The target is an ApaG domain-containing protein from Mesangiospermae.

Target sequence: MRSQKYAMLKQQLAVAAQFEDYKEAAKLRDSLRFEDAAKYRDELKILAPHSLLKCSSDATTLGIRVQVRSVYIESRSQPLKGQFFFAYRIRITNSSQRPVQLLKRHWIVTDGNGRTENIWGVGVVGEQPVIFPKTGFEYSSACPLSTPNGRMEGDFEMKHIDKAGSSTFNVAFAPFSLSILGDDNDVLL

Starting minibinder: MSRIMIDVSAPLYTEDGTYIINVSVTKGGKERYYRLRVPADEDDEDVRDEILLDVLALFFDLEQQ

The two are predicted to dock like this:
């Protein structure tokens, strides 16, 4: 079922891309096949909070909690071509009494054949957010695999900002699975 | 082939009736940044999730060319 929201979203994604990169904007226009994205949006709702340790993780370091949930996006995958699309939501909660700043990220991605890749970056989504006590920061990510399963882990490098010269520290993503089967408690839509 | 990772900020709804979304694309150790503005009738959790999925999928398709 196509909706007016999908048509508006498509138009605005094309328009917004012109401010950032004309080469990418031309690619967006040519990729109109996402008109059926409404069908695929129902699959994103599978990112609901009811997850097992296999496809989710939850770890706390020095009062900084990192929760991750992953889902397989069948409608965007091409299994016969070895393309398996996984999405993940990352939620960081500062339950400590001190503000922290996220400086760097490190992902370790392992596919179903045991091949491992490291992805490093400054900040997240172009930011180095300061996360105050009792607040959080959330973003989403995707990393396609060439296998129907795999796993991820990694960390954020952070620092306390309430005292000059504070040392940096790492806050882990507990390992989680990427799987086309999902967790046992997931309900297929 | 270099692995692609696409990160998308939580959409921020503005007074003008738009979501602002920051995107970073990491490929081969190189990182590119984009800022998108997407109109919406209202600030709604389901709309935010739809936008996130569409943006992730869009950039995945673009980077496979």

Every structure and binding effect described here is predicted by computation, not measured.

What does D7G/V8I/E50L do to the starting binder? The predicted effect is strongly negative, so the start remains the working design. On the binder's first strand, Asp7 forms a salt bridge with target Arg105 and a hydrogen bond with target Ser141, and glycine loses both. Binder Ile8 keeps the backbone pairing with target Ser140, while position 50 has no stable contact. Glycine may also loosen the strand, though its effect is not isolated.

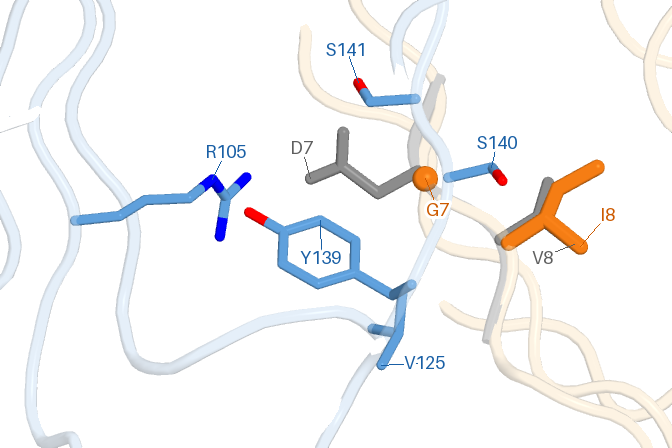
D7G/V8I near target Arg105, Ser140 and Ser141, with old side chains gray, new ones orange and target residues blue. Only one of the repeated predictions is pictured each time, with dashes for its possible hydrogen bonds; some don't hold up in repeat predictions, and the text doesn't count them.

How does M5L/D7A/L58Y fare? Its predicted effect is neutral, and it is not kept. Binder Leu5 covers target Trp107, Ile119 and Cys143 as methionine does, and position 58 stays out of contact. Alanine gives up Asp7's polar bonds but still meets target Tyr139, suggesting that this salt bridge is dispensable here.

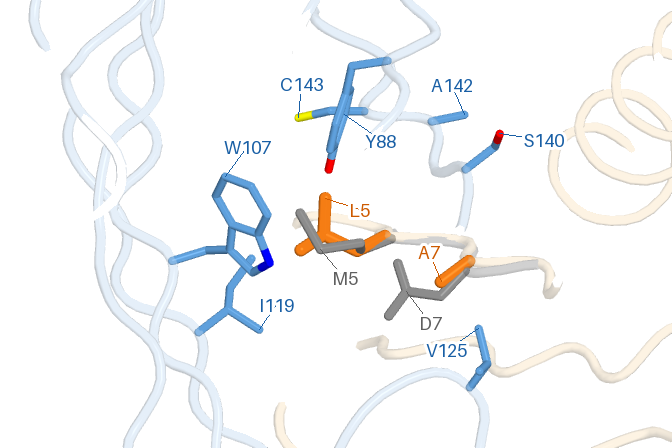
M5L/D7A beside target Trp107, Ile119 and Cys143.

What follows from R3I/M5Q/T26V/F60Y? The predicted effect is positive, and this mutant becomes the working design. Binder Ile3 trades a salt bridge to target Glu117 for packing that includes target Ile119, while binder Gln5 gains a hydrogen bond to target Tyr88. Val26 loses threonine's bond to target Arg105, and Tyr60 stays against target Phe85 and Pro144. The new contacts may outweigh the losses, but no single change can be credited.

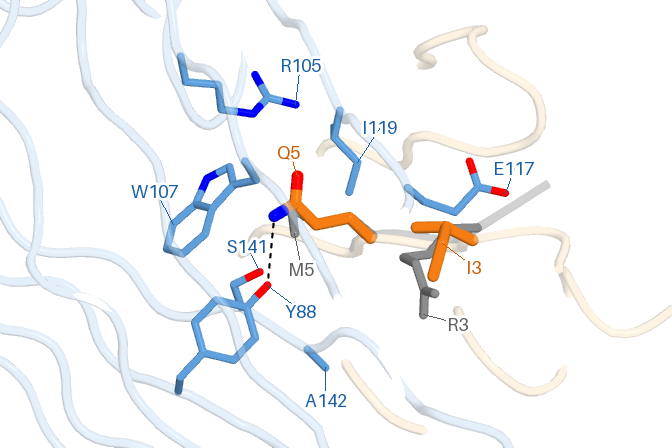
R3I/M5Q among target Tyr88, Trp107, Glu117 and Ile119.

What about S24N, on the binder's third strand? The prediction is negative, and serine stays. Serine only grazes target Arg105, Val125 and Gly126, whereas asparagine rests against target Val125 in a shifted pose. A larger polar group may suit that nonpolar neighbour poorly.

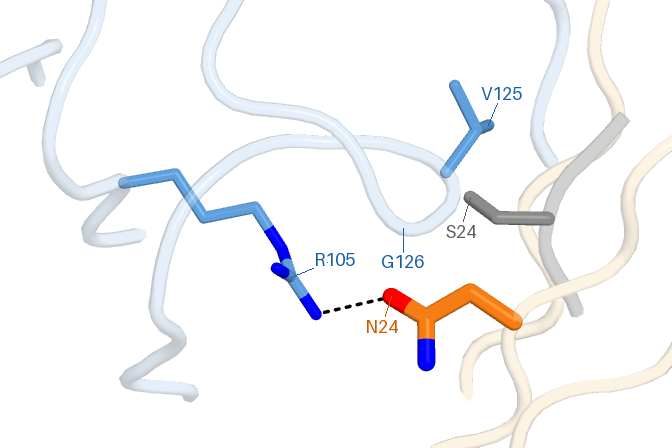
S24N near target Arg105, Val125 and Gly126.

How does Y33L/R35K/L56V compare? It has a negative predicted effect and is dropped. Binder Leu33 still meets target Gly126, and position 35 makes no lasting contact. In the binder's helix, Val56 retains target Phe85 and Ala142 but loses target Ser141. These small differences do not clearly explain the result.

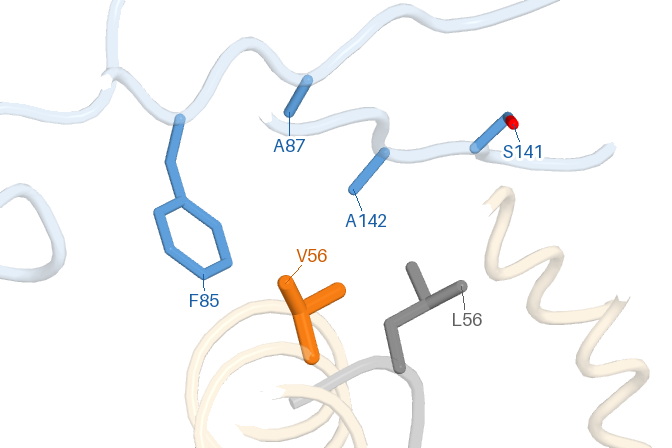
L56V beside target Phe85, Ser141 and Ala142.

What happens with L52A/L53I/L56I/F59Y? The predicted effect is strongly negative, leaving the working design unchanged. Binder Ile53 adds target Arg76 and Phe85, and Ile56 exchanges target Ser141 for target Cys143 and Pro144. Binder position 52 remains marginal and 59 out of contact. Isoleucines branch near the backbone and may fit this helix poorly despite the added contacts.

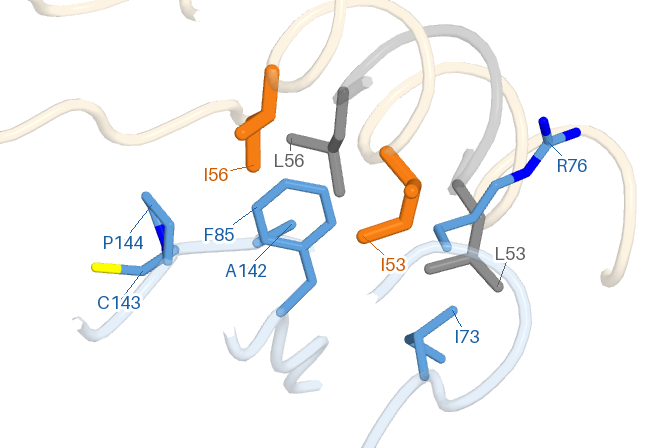
L53I/L56I near target Ile73, Arg76 and Phe85, with the old binder overlaid on the new pose.

Where does A10R/V38E/P39L/L53N lead? To a large negative predicted effect, so it is discarded. Binder Asn53 loses leucine's hydrophobic contact with target Ile73, and binder Arg10 reaches target Glu138 but brings its positive charge close to target Arg89. Either could hurt, as could the changes at binder positions 38 and 39, which lack stable target contacts.

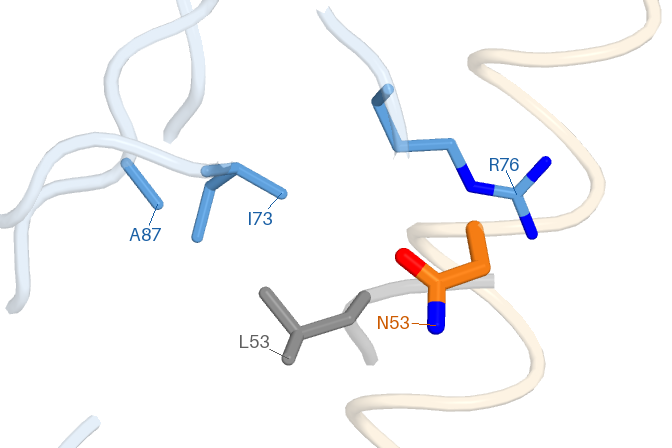
L53N near target Ile73, Arg76 and Ala87.

What does R48Q do? Its predicted effect is negative, and it is set aside. Arginine at this helix position has no steady partner, whereas glutamine hydrogen-bonds to target Ser140. Binder Leu52 settles onto target residues 140–142 as binder Leu56 leaves target Ser141. The contacts do not account for the decline.

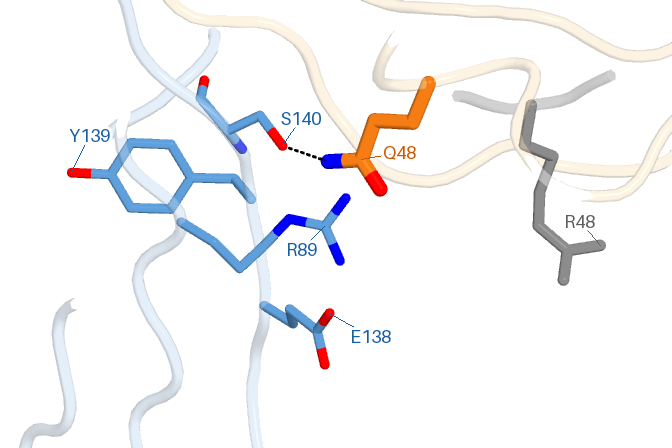
R48Q near target Arg89 and Ser140, with the old binder overlaid on the new pose.

How does L36F/D49E/L56F turn out? The predicted effect is negative, so the working design stands. Binder Glu49 loses aspartate's salt bridge to target Arg89, although binder Glu45 takes it up. Phe56 keeps target Phe85 but leaves target Ser141 and Ala142, and Phe36, on the binder's fourth strand, reaches target Leu13. An aromatic ring at 56 may be too bulky to sit close to the target's strand.

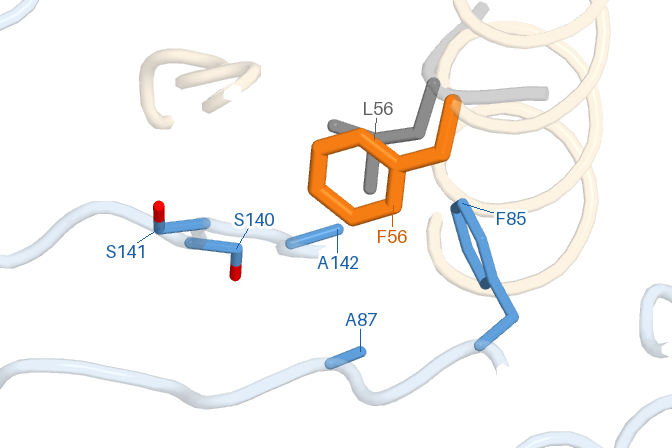
L56F beside target Phe85, Ser141 and Ala142.

And I4L/I6V/R48Q? Here the prediction is positive, and all three changes enter the working design. Binder Leu4 sits more firmly on target Pro144 than isoleucine does, Val6 preserves the backbone bonds to target Ser141 and Ala142, and Gln48 only skims the target. Binder Gln5 and Leu52 also engage target Ser141. Since R48Q alone is unfavorable, the strand changes probably supply the benefit, alone or in concert with it.

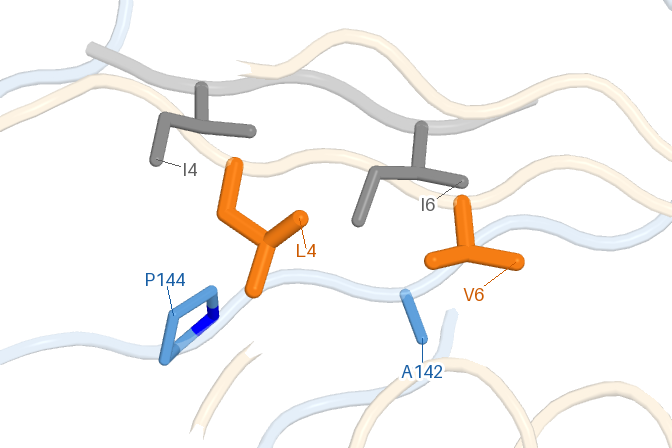
I4L/I6V beside target Ala142 and Pro144.

What comes of A57V, in the binder's helix? The predicted effect is strongly negative, and alanine stays. Alanine only brushes target Arg76 and Phe85, while valine presses against both. The pose moves, and binder Leu4, Asn22 and Val26 lose target Pro144, Glu127 and Ile119, respectively. Purely nonpolar bulk beside the arginine may displace the binder without offering a bond in return.

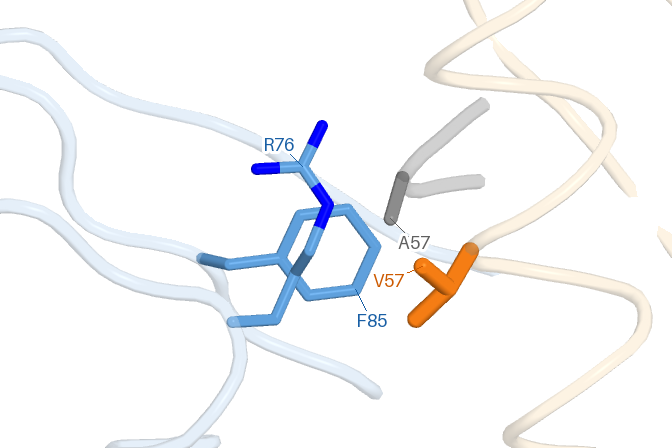
A57V near target Arg76 and Phe85, with the old binder overlaid on the new pose.

How does L4P/D7I/S9E/Y60I fare? A large negative predicted effect rules it out. Binder Pro4 nearly lets go of target Pro144, Ile7 replaces aspartate's polar bonds with packing, and Ile60 exchanges target Gln83 for target Ala142. In the binder's loop, Glu9 keeps serine's contact with target Val125 but approaches the like charge of target Glu127. That repulsion and a proline in the pairing strand are plausible causes, though neither is isolated.

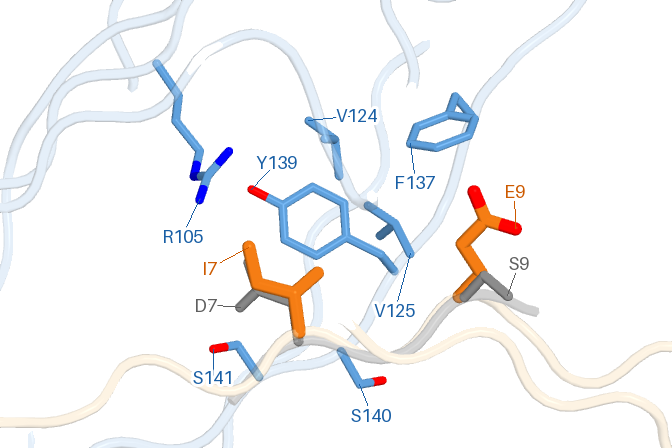
D7I/S9E among target Arg105, Val125, Phe137 and Tyr139.

What does L36V do? The prediction is strongly negative, and leucine is retained. Binder Leu36 just grazes target Tyr22, and valine has no lasting contact. As the pose shifts, binder Leu4, Gln5 and Leu52 lose target Pro144, Ser141 and Ser140, respectively. The direct contact seems too slight to explain this, so leucine may matter to the binder's own fold.

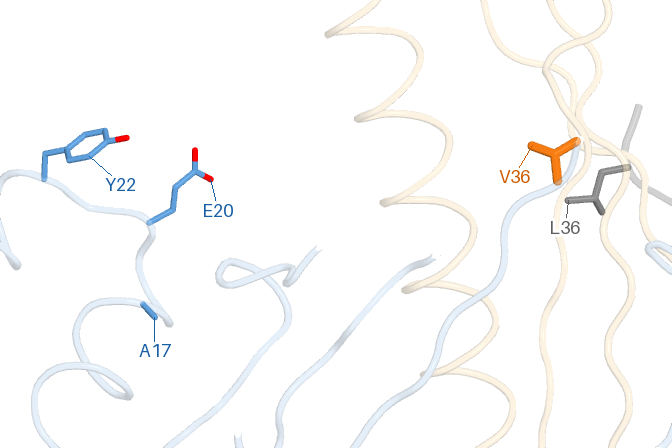
L36V near target Ala17, Glu20 and Tyr22.

What happens with K27V/L56V/A57T? Its predicted effect is positive, making it the working design. Binder Val27, like lysine, stays clear of the target, and Val56 keeps target Phe85 and Ala142 while losing Cys143. Binder Thr57 rests on target Phe85 and hydrogen-bonds to target Arg76. Threonine is about the size of valine, so its hydroxyl may explain the contrast with A57V, although the smaller residue at 56 could also make room.

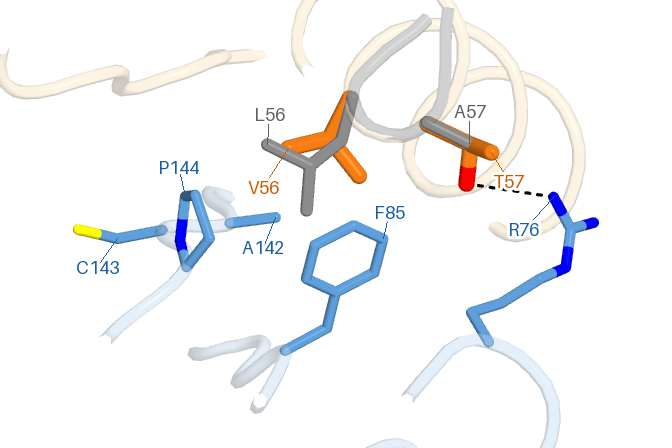
L56V/A57T beside target Arg76, Phe85 and Ala142.

What about E42R, in a binder loop? The predicted effect is positive, and the change is carried forward. Neither residue holds a target contact. In the shifted pose, binder Glu45 forms a salt bridge with target Arg89 and binder Asn22 meets target Val125, while binder Thr57 leaves target Phe85. The charge reversal probably acts indirectly, perhaps by repositioning the start of the helix.

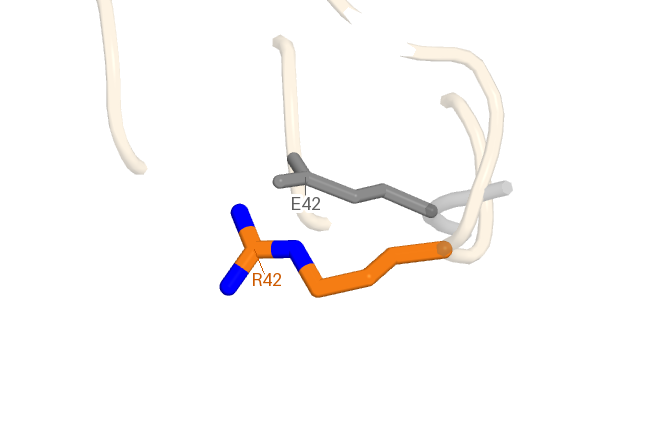
E42R, with no target residue near enough to be drawn.

How does A10V/R35K/L58K compare? The prediction is essentially unchanged, and the mutant is not adopted. Binder Val10 leans on target Glu138, which alanine only skims, and positions 35 and 58 remain out of contact. Target Arg89 swaps its salt bridge with binder Glu45 for a hydrogen bond with binder Gln48, so gains and losses may cancel.

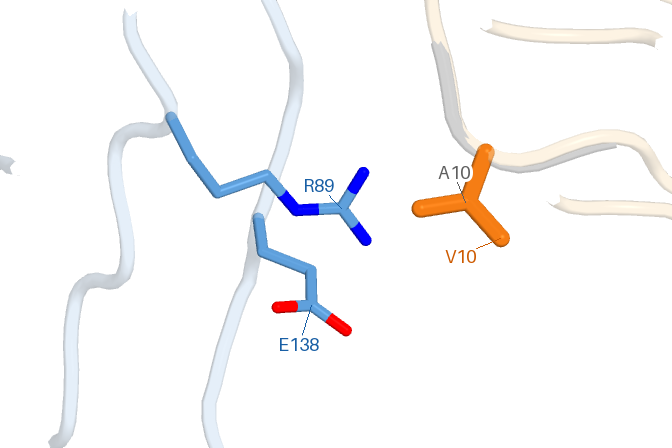
A10V near target Arg89 and Glu138.

The best design overall carries R3I/I4L/M5Q/I6V/T26V/K27V/E42R/R48Q/L56V/A57T/F60Y. Its predicted effect relative to the start is strongly positive, and its interface is modelled with confidence.

Final minibinder: MSILQVDVSAPLYTEDGTYIINVSVVVGGKERYYRLRVPADRDDEDVQDEILLDVVTLFYDLEQQ

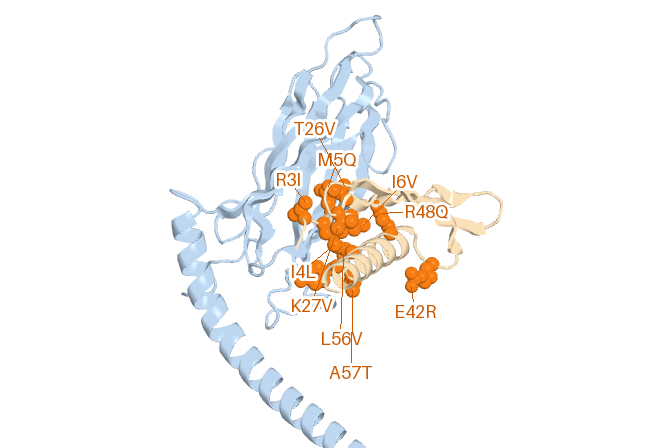
The whole final complex, with the target pale blue, the binder pale orange and side chains that differ from the start as orange spheres.

The predictions favor a binder whose first strand pairs with target residues 140–142 through the backbone of positions 6 and 8. Around that strand, they favor hydrophobic side chains at binder positions 3 and 26 for target Ile119 and at 4 for target Pro144, with Gln5 bonding to target Tyr88. Binder Asp7 and Glu31 face target Arg105, though alanine at 7 appears tolerable. On the helix, the favored pattern is leucine at 52 and at 53, which covers target Ile73, then a modest aliphatic residue at 56 and an aromatic one at 60 against target Phe85. Binder Asp54 and Thr57 give target Arg76 polar partners, as binder Glu45 does for target Arg89.

The predictions disfavor Asn24, Val36 and Val57 as single changes in the binder. Less certainly, since these come with other changes, they also disfavor glycine or proline in the pairing strand, a polar residue at 53, a bulky ring at 56, and like charges near target Arg89 or Glu127.